Client: The target is a MaoC-like domain-containing protein from Hyphomicrobiales: MSGAQTDLPVWVFDDFSPGQPLGNFAITLDDAHLDNWTAIYGERKSNESVPAGMLVAAMMEAYLNAAQPRPPGNIHASQKLVFGRSVKAGDKLEAQVSCLSKERRKERGWVTFGVVLSVEGQDVLNGEIRTIWAR

The starting nanobody, numbered sequentially, is: DVQLVESGGGVVQPGGSLRLSCVASGYTSSILMMGWYRQAPGKEREKVAHIFYNGVTNYADSAKGRFTISRDESKNTVYLQMNSLRPEDTAAYYCRARLNNTRDSYWGQGTLVTVSS

Backbone model:
Amino acid sequence: MSGAQTDLPVWVFDDFSPGQPLGNFAITLDDAHLDNWTAIYGERKSNESVPAGMLVAAMMEAYLNAAQPRPPGNIHASQKLVFGRSVKAGDKLEAQVSCLSKERRKERGWVTFGVVLSVEGQDVLNGEIRTIWAR
Amino acid sequence: DVQLVESGGGVVQPGGSLRLSCVASGYTSSILMMGWYRQAPGKEREKVAHIFYNGVTNYADSAKGRFTISRDESKNTVYLQMNSLRPEDTAAYYCRARLNNTRDSYWGQGTLVTVSS
């Protein structure tokens, strides 16, 4: 019987290999997303670029979709963000997630993930997310 | 939809070798990863080996040095060469694939490997 997900073990520290891809996810930030953002954080001007905070939220969504299922208790320790070109409502973002490195220090499993958001192959946001992987 | 068909299982004596094959079909997005898992009776399914589209591999400790995962990209086929087999390698072996654009996994039906004297 072939089919979607049965008995899938969680990703543990040893399952990561530096350089491995973890997925490429499509994200569209349409006017409804921007309206919801504006309702919380204030109005944006028409035809202006998507706020940086929304780009960070998109990065986190892609990161959370990668390496599933996850064990409970992972720790988001830090992040590094480098912004590139601007994004307008309706642009189609692609988020490429990968494992950049891993290191075991004092019995803790440190894993660094990379997330590259792009539009038409041009970088929008380069994120590095450092974590302590629970298992 | 996506289908994975395993083959190559069988009965072998300790110290012997087997080569498992898995052919993927029906996918519409690129394959991120293919891999082998195994499940012995009464035990949870465990990773044996992964291979990613860029050639990066990852092995369980129990497989290192004895098993080799490889891929024929033109045929969308992944192989597991199992050498120096031991009775504790007895299990159903399952092929797994994950597409690049989803977190869902697809599984084959399994192929049985029995290692006994």
């Amino acid at each position: 019987m072939s089919g979607a997900q049965t008995d899938l073990p969680v990703w543990v520290f040893d399952d990561f290999s530096p350089g491995q891809p973890l997925g490429n996810f499509a994200i569209t930030l349409d006017d409804a997303h921007l309206d919801n953002w504006t309702a919380i954080y204030g109005e944006r001007k028409s035809n202006e670029s998507v706020p940086a905070g929304m780009l960070v939220a998109a990065m986190m969504e892609a990161y959370l979709n990668a390496a599933q299922p996850r064990p409970p208790g992972n720790i988001h320790a830090s992040q590094k963000l480098v912004f590139g070109r601007s994004v307008k409502a309706g642009d189609k973002l692609e988020a490429q997630v990968s494992c950049l490195s891993k290191e075991r220090r004092k019995e803790r499993g440190w894993v660094t993930f990379g997330v590259v958001l792009s539009v038409e192959g041009q970088d929008v946001l380069n994120g590095e997310i450092r974590t302590i992987w629970a298992r | 939809d996506v289908q994975l068909v395993e083959s190559g299982g069988g009965v072998v004596q300790p110290g012997g070798s087997l080569r498992l094959s898995c052919v993927a079909s029906g996918y519409t997005s690129s394959i991120l990863m293919m891999g082998w898992y195994r499940q012995a009776p009464g035990k949870e399914r465990e990773k044996v080996a992964h291979i990613f589209y860029n050639g990066v591999t990852n092995y369980a400790d129990s497989a290192k040095g004895r098993f080799t995962i490889s891929r024929d990209e033109s045929k969308n086929t992944v192989y597991l060469q199992m050498n120096s087999l031991r009775p504790e390698d007895t299990a159903a072996y399952y092929c797994r694939a994950r597409l690049n654009n989803t977190r869902d996994s697809y599984w084959g039906q399994g192929t049985l490997v029995t290692v006994s004297s």

Consultant: All structures and binding outcomes here are computed predictions, not measurements.

Client: What does L32→Y do in the first round?

Consultant: The binder's L32, in CDR1, rests against target P21, L22 and G23. With tyrosine, the design is a far poorer predicted binder. No reliable pose emerges, perhaps because the ring is too bulky to lie against this stretch.

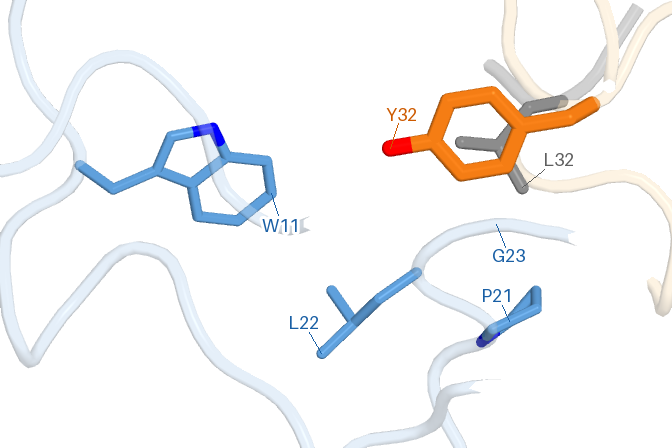
L32→Y near target W11, P21, L22 and G23, with the old side chain gray, the new one orange and target residues blue. The close-ups each come from a single predicted structure, whose polar contacts are dashed; the description keeps to bonds found in a majority of the models.

Client: And S105→K?

Consultant: S105, in CDR3, grazes target G3, A4, Q5 and L8. Lysine makes a far poorer predicted binder, with no dependable placement. A long, charged side chain may be hard to accommodate here.

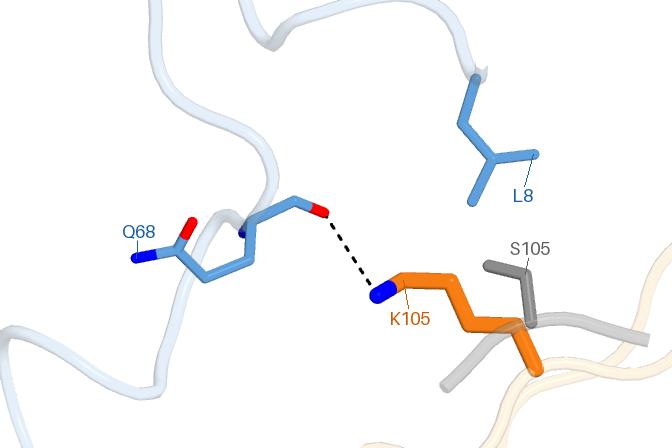
S105→K with target L8 and Q68.

Client: What about S105→A?

Consultant: Replacing the same lightly touching serine gives a better predicted binder, which becomes the baseline. Alanine only brushes target L8, while the binder's R98 moves its hydrogen bond from the backbone of target L22 to that of Q68. A small side chain without the hydroxyl may let CDR3 settle differently.

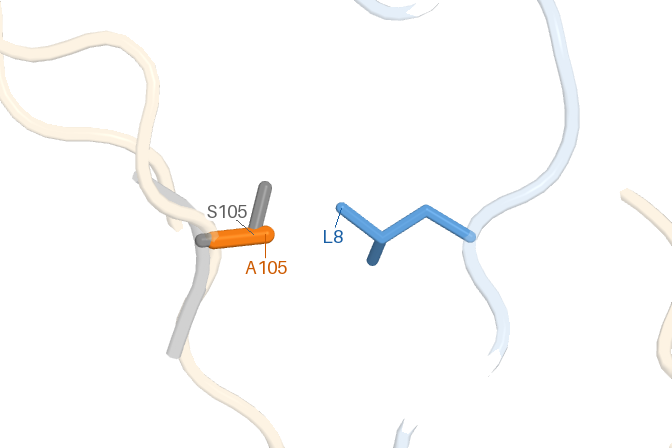
S105→A beside target L8.

Client: How does F52→L + R96→L fare?

Consultant: F52, in CDR2, lies against target W11, Q20 and P21; R96, in CDR3, skims L8 and P9. The pair is a far poorer predicted binder. L52 keeps only Q20, L96 meets P9, and the pose shifts. New contacts form with target P9, W11 and D15, but binder L32, N54 and V56 lose their hold on the G19–P21 loop. Losing the aromatic ring may contribute, though the substitutions cannot be separated.

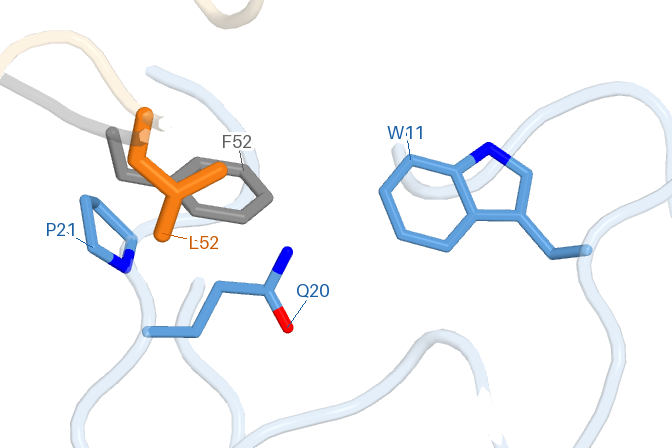
F52→L with target W11, Q20 and P21.

Client: What happens with L32→V?

Consultant: In this baseline, L32 contacts target P21 and L22. Valine yields a far poorer predicted binder with no trustworthy pose. The shorter side chain may not sustain that packing in these surroundings.

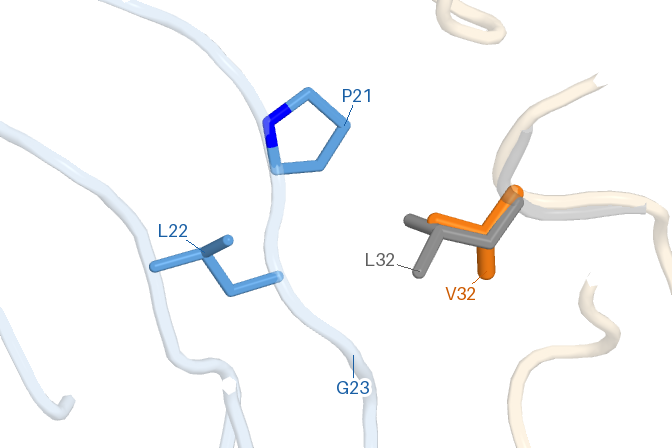
L32→V laid onto the baseline pose, near target P21, L22 and G23.

Client: And F52→Y + R103→G?

Consultant: F52 covers target W11, Q20 and P21, and R103 in CDR3 leans on N65 and Q68. This design is a far poorer predicted binder. Y52 retains Q20 and P21 and hydrogen-bonds to Q20, but loses W11; glycine makes no lasting contact. Either loss could outweigh the new bond.

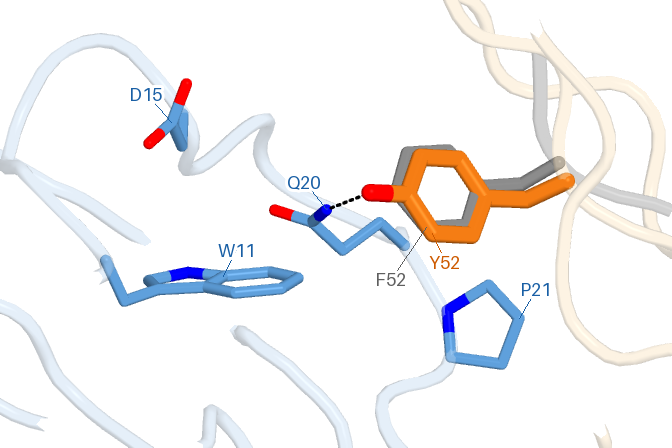
F52→Y with target W11, D15, Q20 and P21.

Client: What comes of Y53→I + T102→E?

Consultant: Y53, in CDR2, sits against target P21, while T102 in CDR3 just reaches F25. Together they give a far poorer predicted binder, without a credible pose. Either the branched isoleucine or the added charge could be responsible.

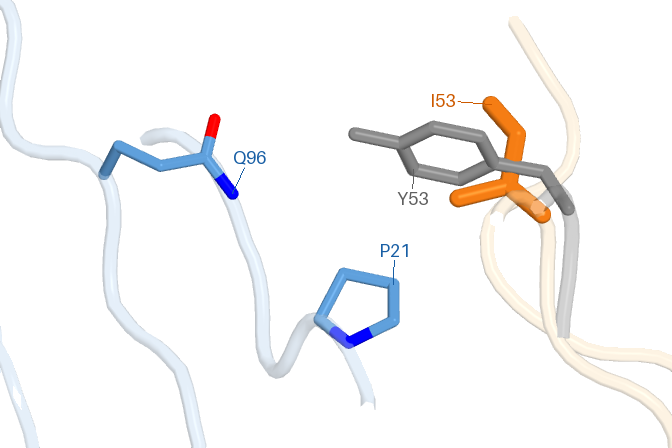
Y53→I laid onto the baseline pose, near target P21 and Q96.

Client: How about N100→W + R103→T?

Consultant: N100, in CDR3, forms a backbone-to-backbone hydrogen bond with target N24, and R103 contacts N65 and Q68. The result is a far poorer predicted binder that cannot be placed reliably. Tryptophan might disturb the backbone pairing, or threonine might lack arginine's reach.

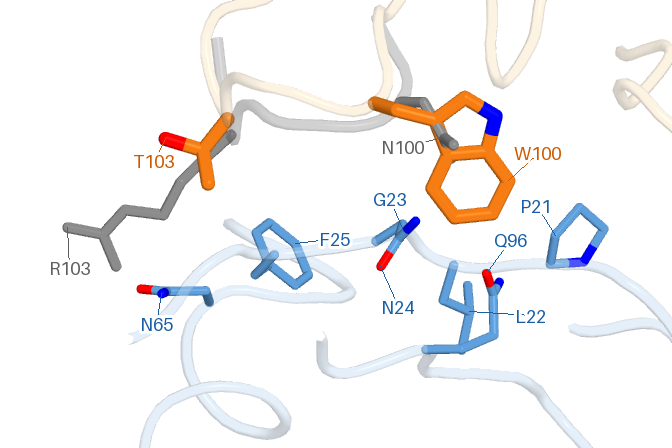
N100→W + R103→T laid onto the baseline pose, near target P21–F25 and N65.

Client: What does L32→I give?

Consultant: It replaces the leucine lying on target P21 and L22, and is a far poorer predicted binder, with an uncertain pose. Isoleucine matches leucine in size, so branching next to the backbone may be the difficulty in this baseline.

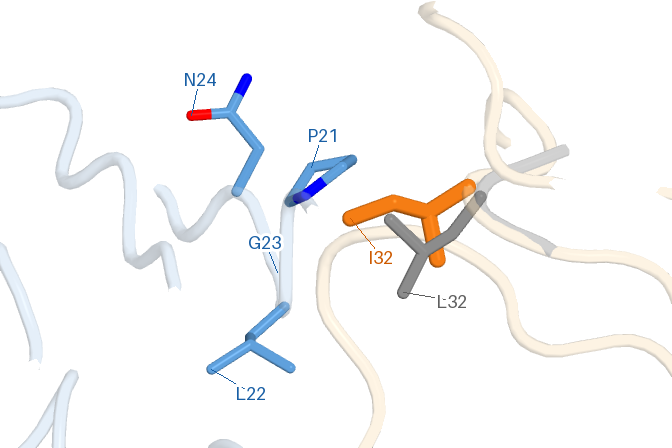
L32→I with target P21, L22, G23 and N24.

Client: And Y53→I + T57→S?

Consultant: Y53 rests on target P21, and T57, also in CDR2, grazes S17. Here too we get a far poorer predicted binder and no settled pose. Isoleucine 53 is shared with the earlier pair, which makes it suspect, but it never appears alone.

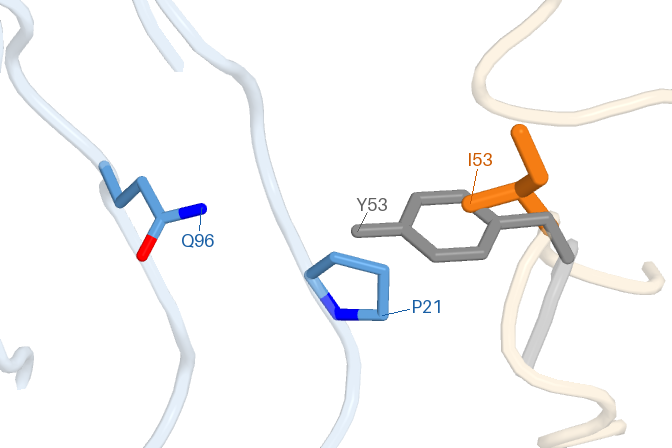
Y53→I near target P21 and Q96.

Client: What about Y53→S + V56→I?

Consultant: Y53 contacts target P21, and its CDR2 neighbor V56 contacts Q20. This combination is a better predicted binder and the new baseline. Serine hardly touches P21, while isoleucine spans both G19 and Q20. Less bulk at 53 or longer reach at 56 may help CDR2 fit the loop; neither can take sole credit.

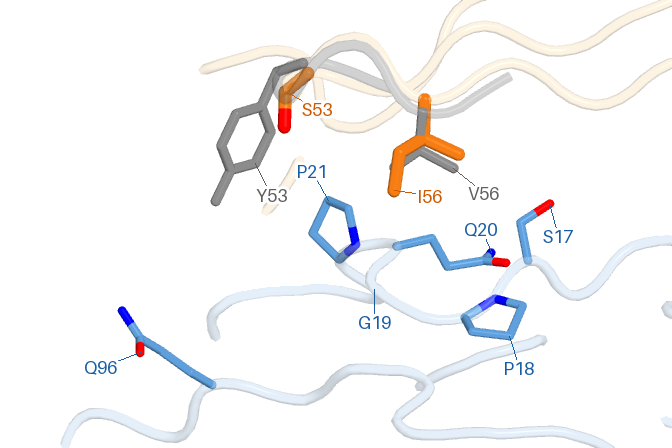
Y53→S + V56→I along target S17–P21.

Client: How does A105→L do?

Consultant: A105 now has no persistent target contact. Leucine makes a poorer predicted binder. It brushes target Q68 and P69, but binder N100 loses its backbone pairing with N24. As with lysine, extra bulk may unsettle CDR3.

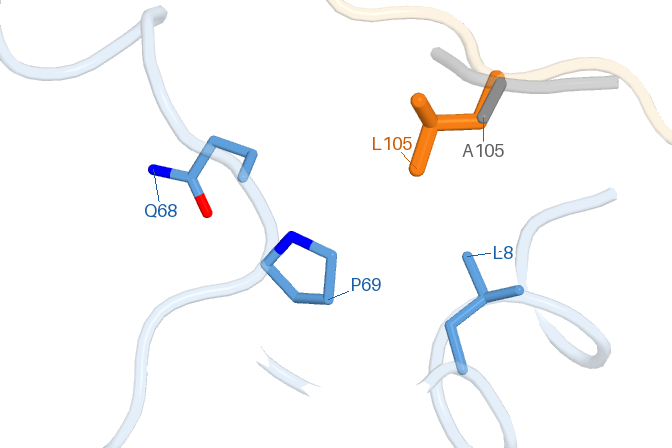
A105→L with target L8, Q68 and P69.

Client: What does L32→V do on the current baseline?

Consultant: L32 here lies along target P21, L22 and G23. This time valine gives a better predicted binder and is carried forward. It keeps those contacts. Binder N101 takes over the backbone pairing with target N24 from N100 and hydrogen-bonds to the A26 backbone. Framework R45 reaches target P9, while I56 loses Q20. The only sequence difference from the earlier valine round is Y53→S + V56→I, so the altered CDR2 probably lets a shorter side chain fit.

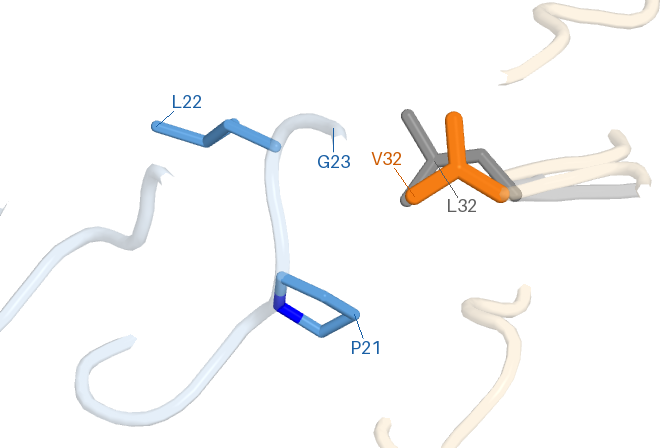
L32→V against target P21, L22 and G23.

Client: And F52→E?

Consultant: F52 still rests on target W11, Q20 and P21. With glutamate, the nanobody is a far poorer predicted binder and has no convincing pose. This lone substitution suggests that a charged group cannot replace a ring packed against tryptophan and proline.

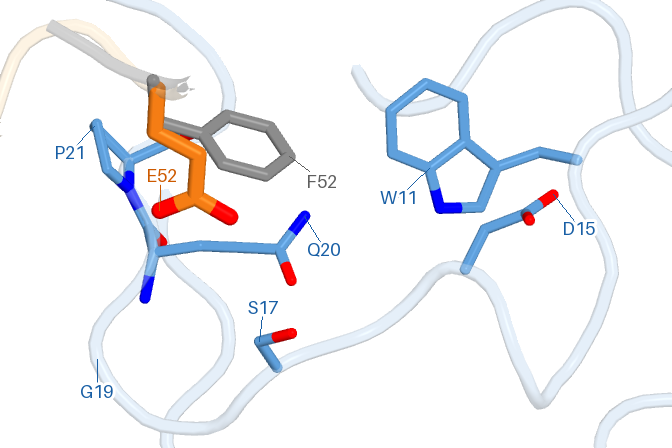
F52→E laid onto the baseline pose, near target W11, D15, Q20 and P21.

Client: What about R98→K + N100→D?

Consultant: In CDR3, R98 touches target Q68 and N100 touches N24, each also hydrogen-bonding to its partner's backbone. The pair makes a better predicted binder and is kept. K98 lies against target W11 and L22 and bonds to the backbones of L22 and A66, while D100 preserves the N24 contacts. Lysine's slimmer tip may fit between those backbones, although aspartate's contribution is not isolated.

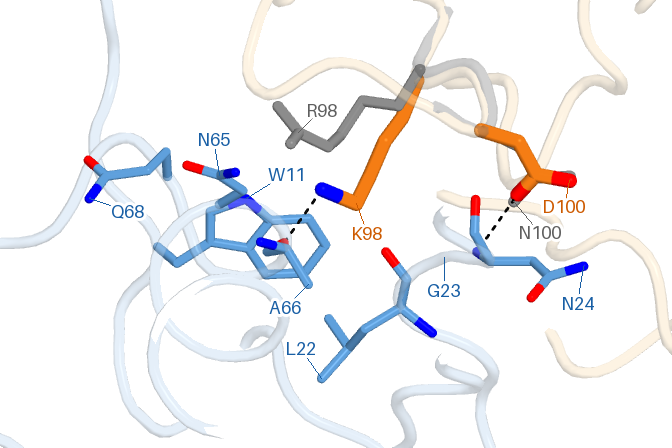
R98→K + N100→D among target W11, L22, N24, A66 and Q68.

Client: Which design is best overall?

Consultant: The one carrying L32→V + Y53→S + V56→I + R98→K + N100→D + S105→A. It is a far better predicted binder than the start, with a confidently modelled interface: DVQLVESGGGVVQPGGSLRLSCVASGYTSSIVMMGWYRQAPGKEREKVAHIFSNGITNYADSAKGRFTISRDESKNTVYLQMNSLRPEDTAAYYCRAKLDNTRDAYWGQGTLVTVSS

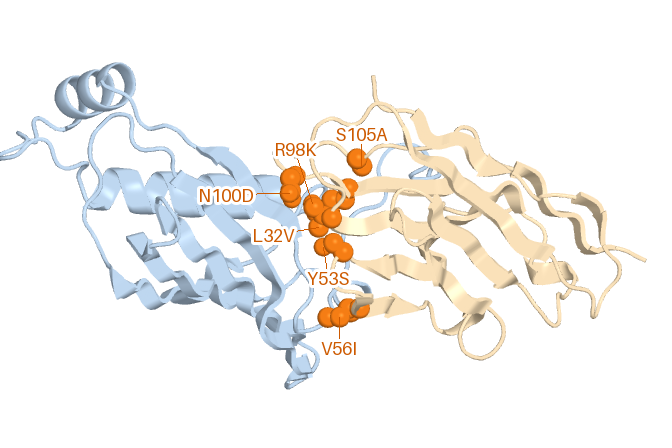
The whole final complex, with the target pale blue, the binder pale orange and side chains differing from the start as orange spheres.

Client: So what does this target want from a binder?

Consultant: The predictions favor nonpolar packing around target W11 and P21–G23, from phenylalanine at binder 52 and a compact aliphatic residue at 32. Valine suits 32 when accompanied by serine 53 and isoleucine 56.

They also favor hydrogen bonds to the target's backbone: binder N54 to G19, N58 to D14 and D15, K98 to L22 and A66, D100 to N24, and N101 to N24 and A26. Framework K47 forms a salt bridge with target D15, binder Y37, R45 and W107 surround P9, and R103 rests on N65 and Q68. Several of these positions are never varied, so their importance is inferred from contacts.

The predictions disfavor tyrosine at 32, glutamate at 52 and long side chains at 105, where alanine does best. Other replacements of F52 or R103, and isoleucine at 53, look risky but appear only in pairs. Judge each substitution alongside its neighbors, since the same valine at 32 has opposite predicted effects on different baselines.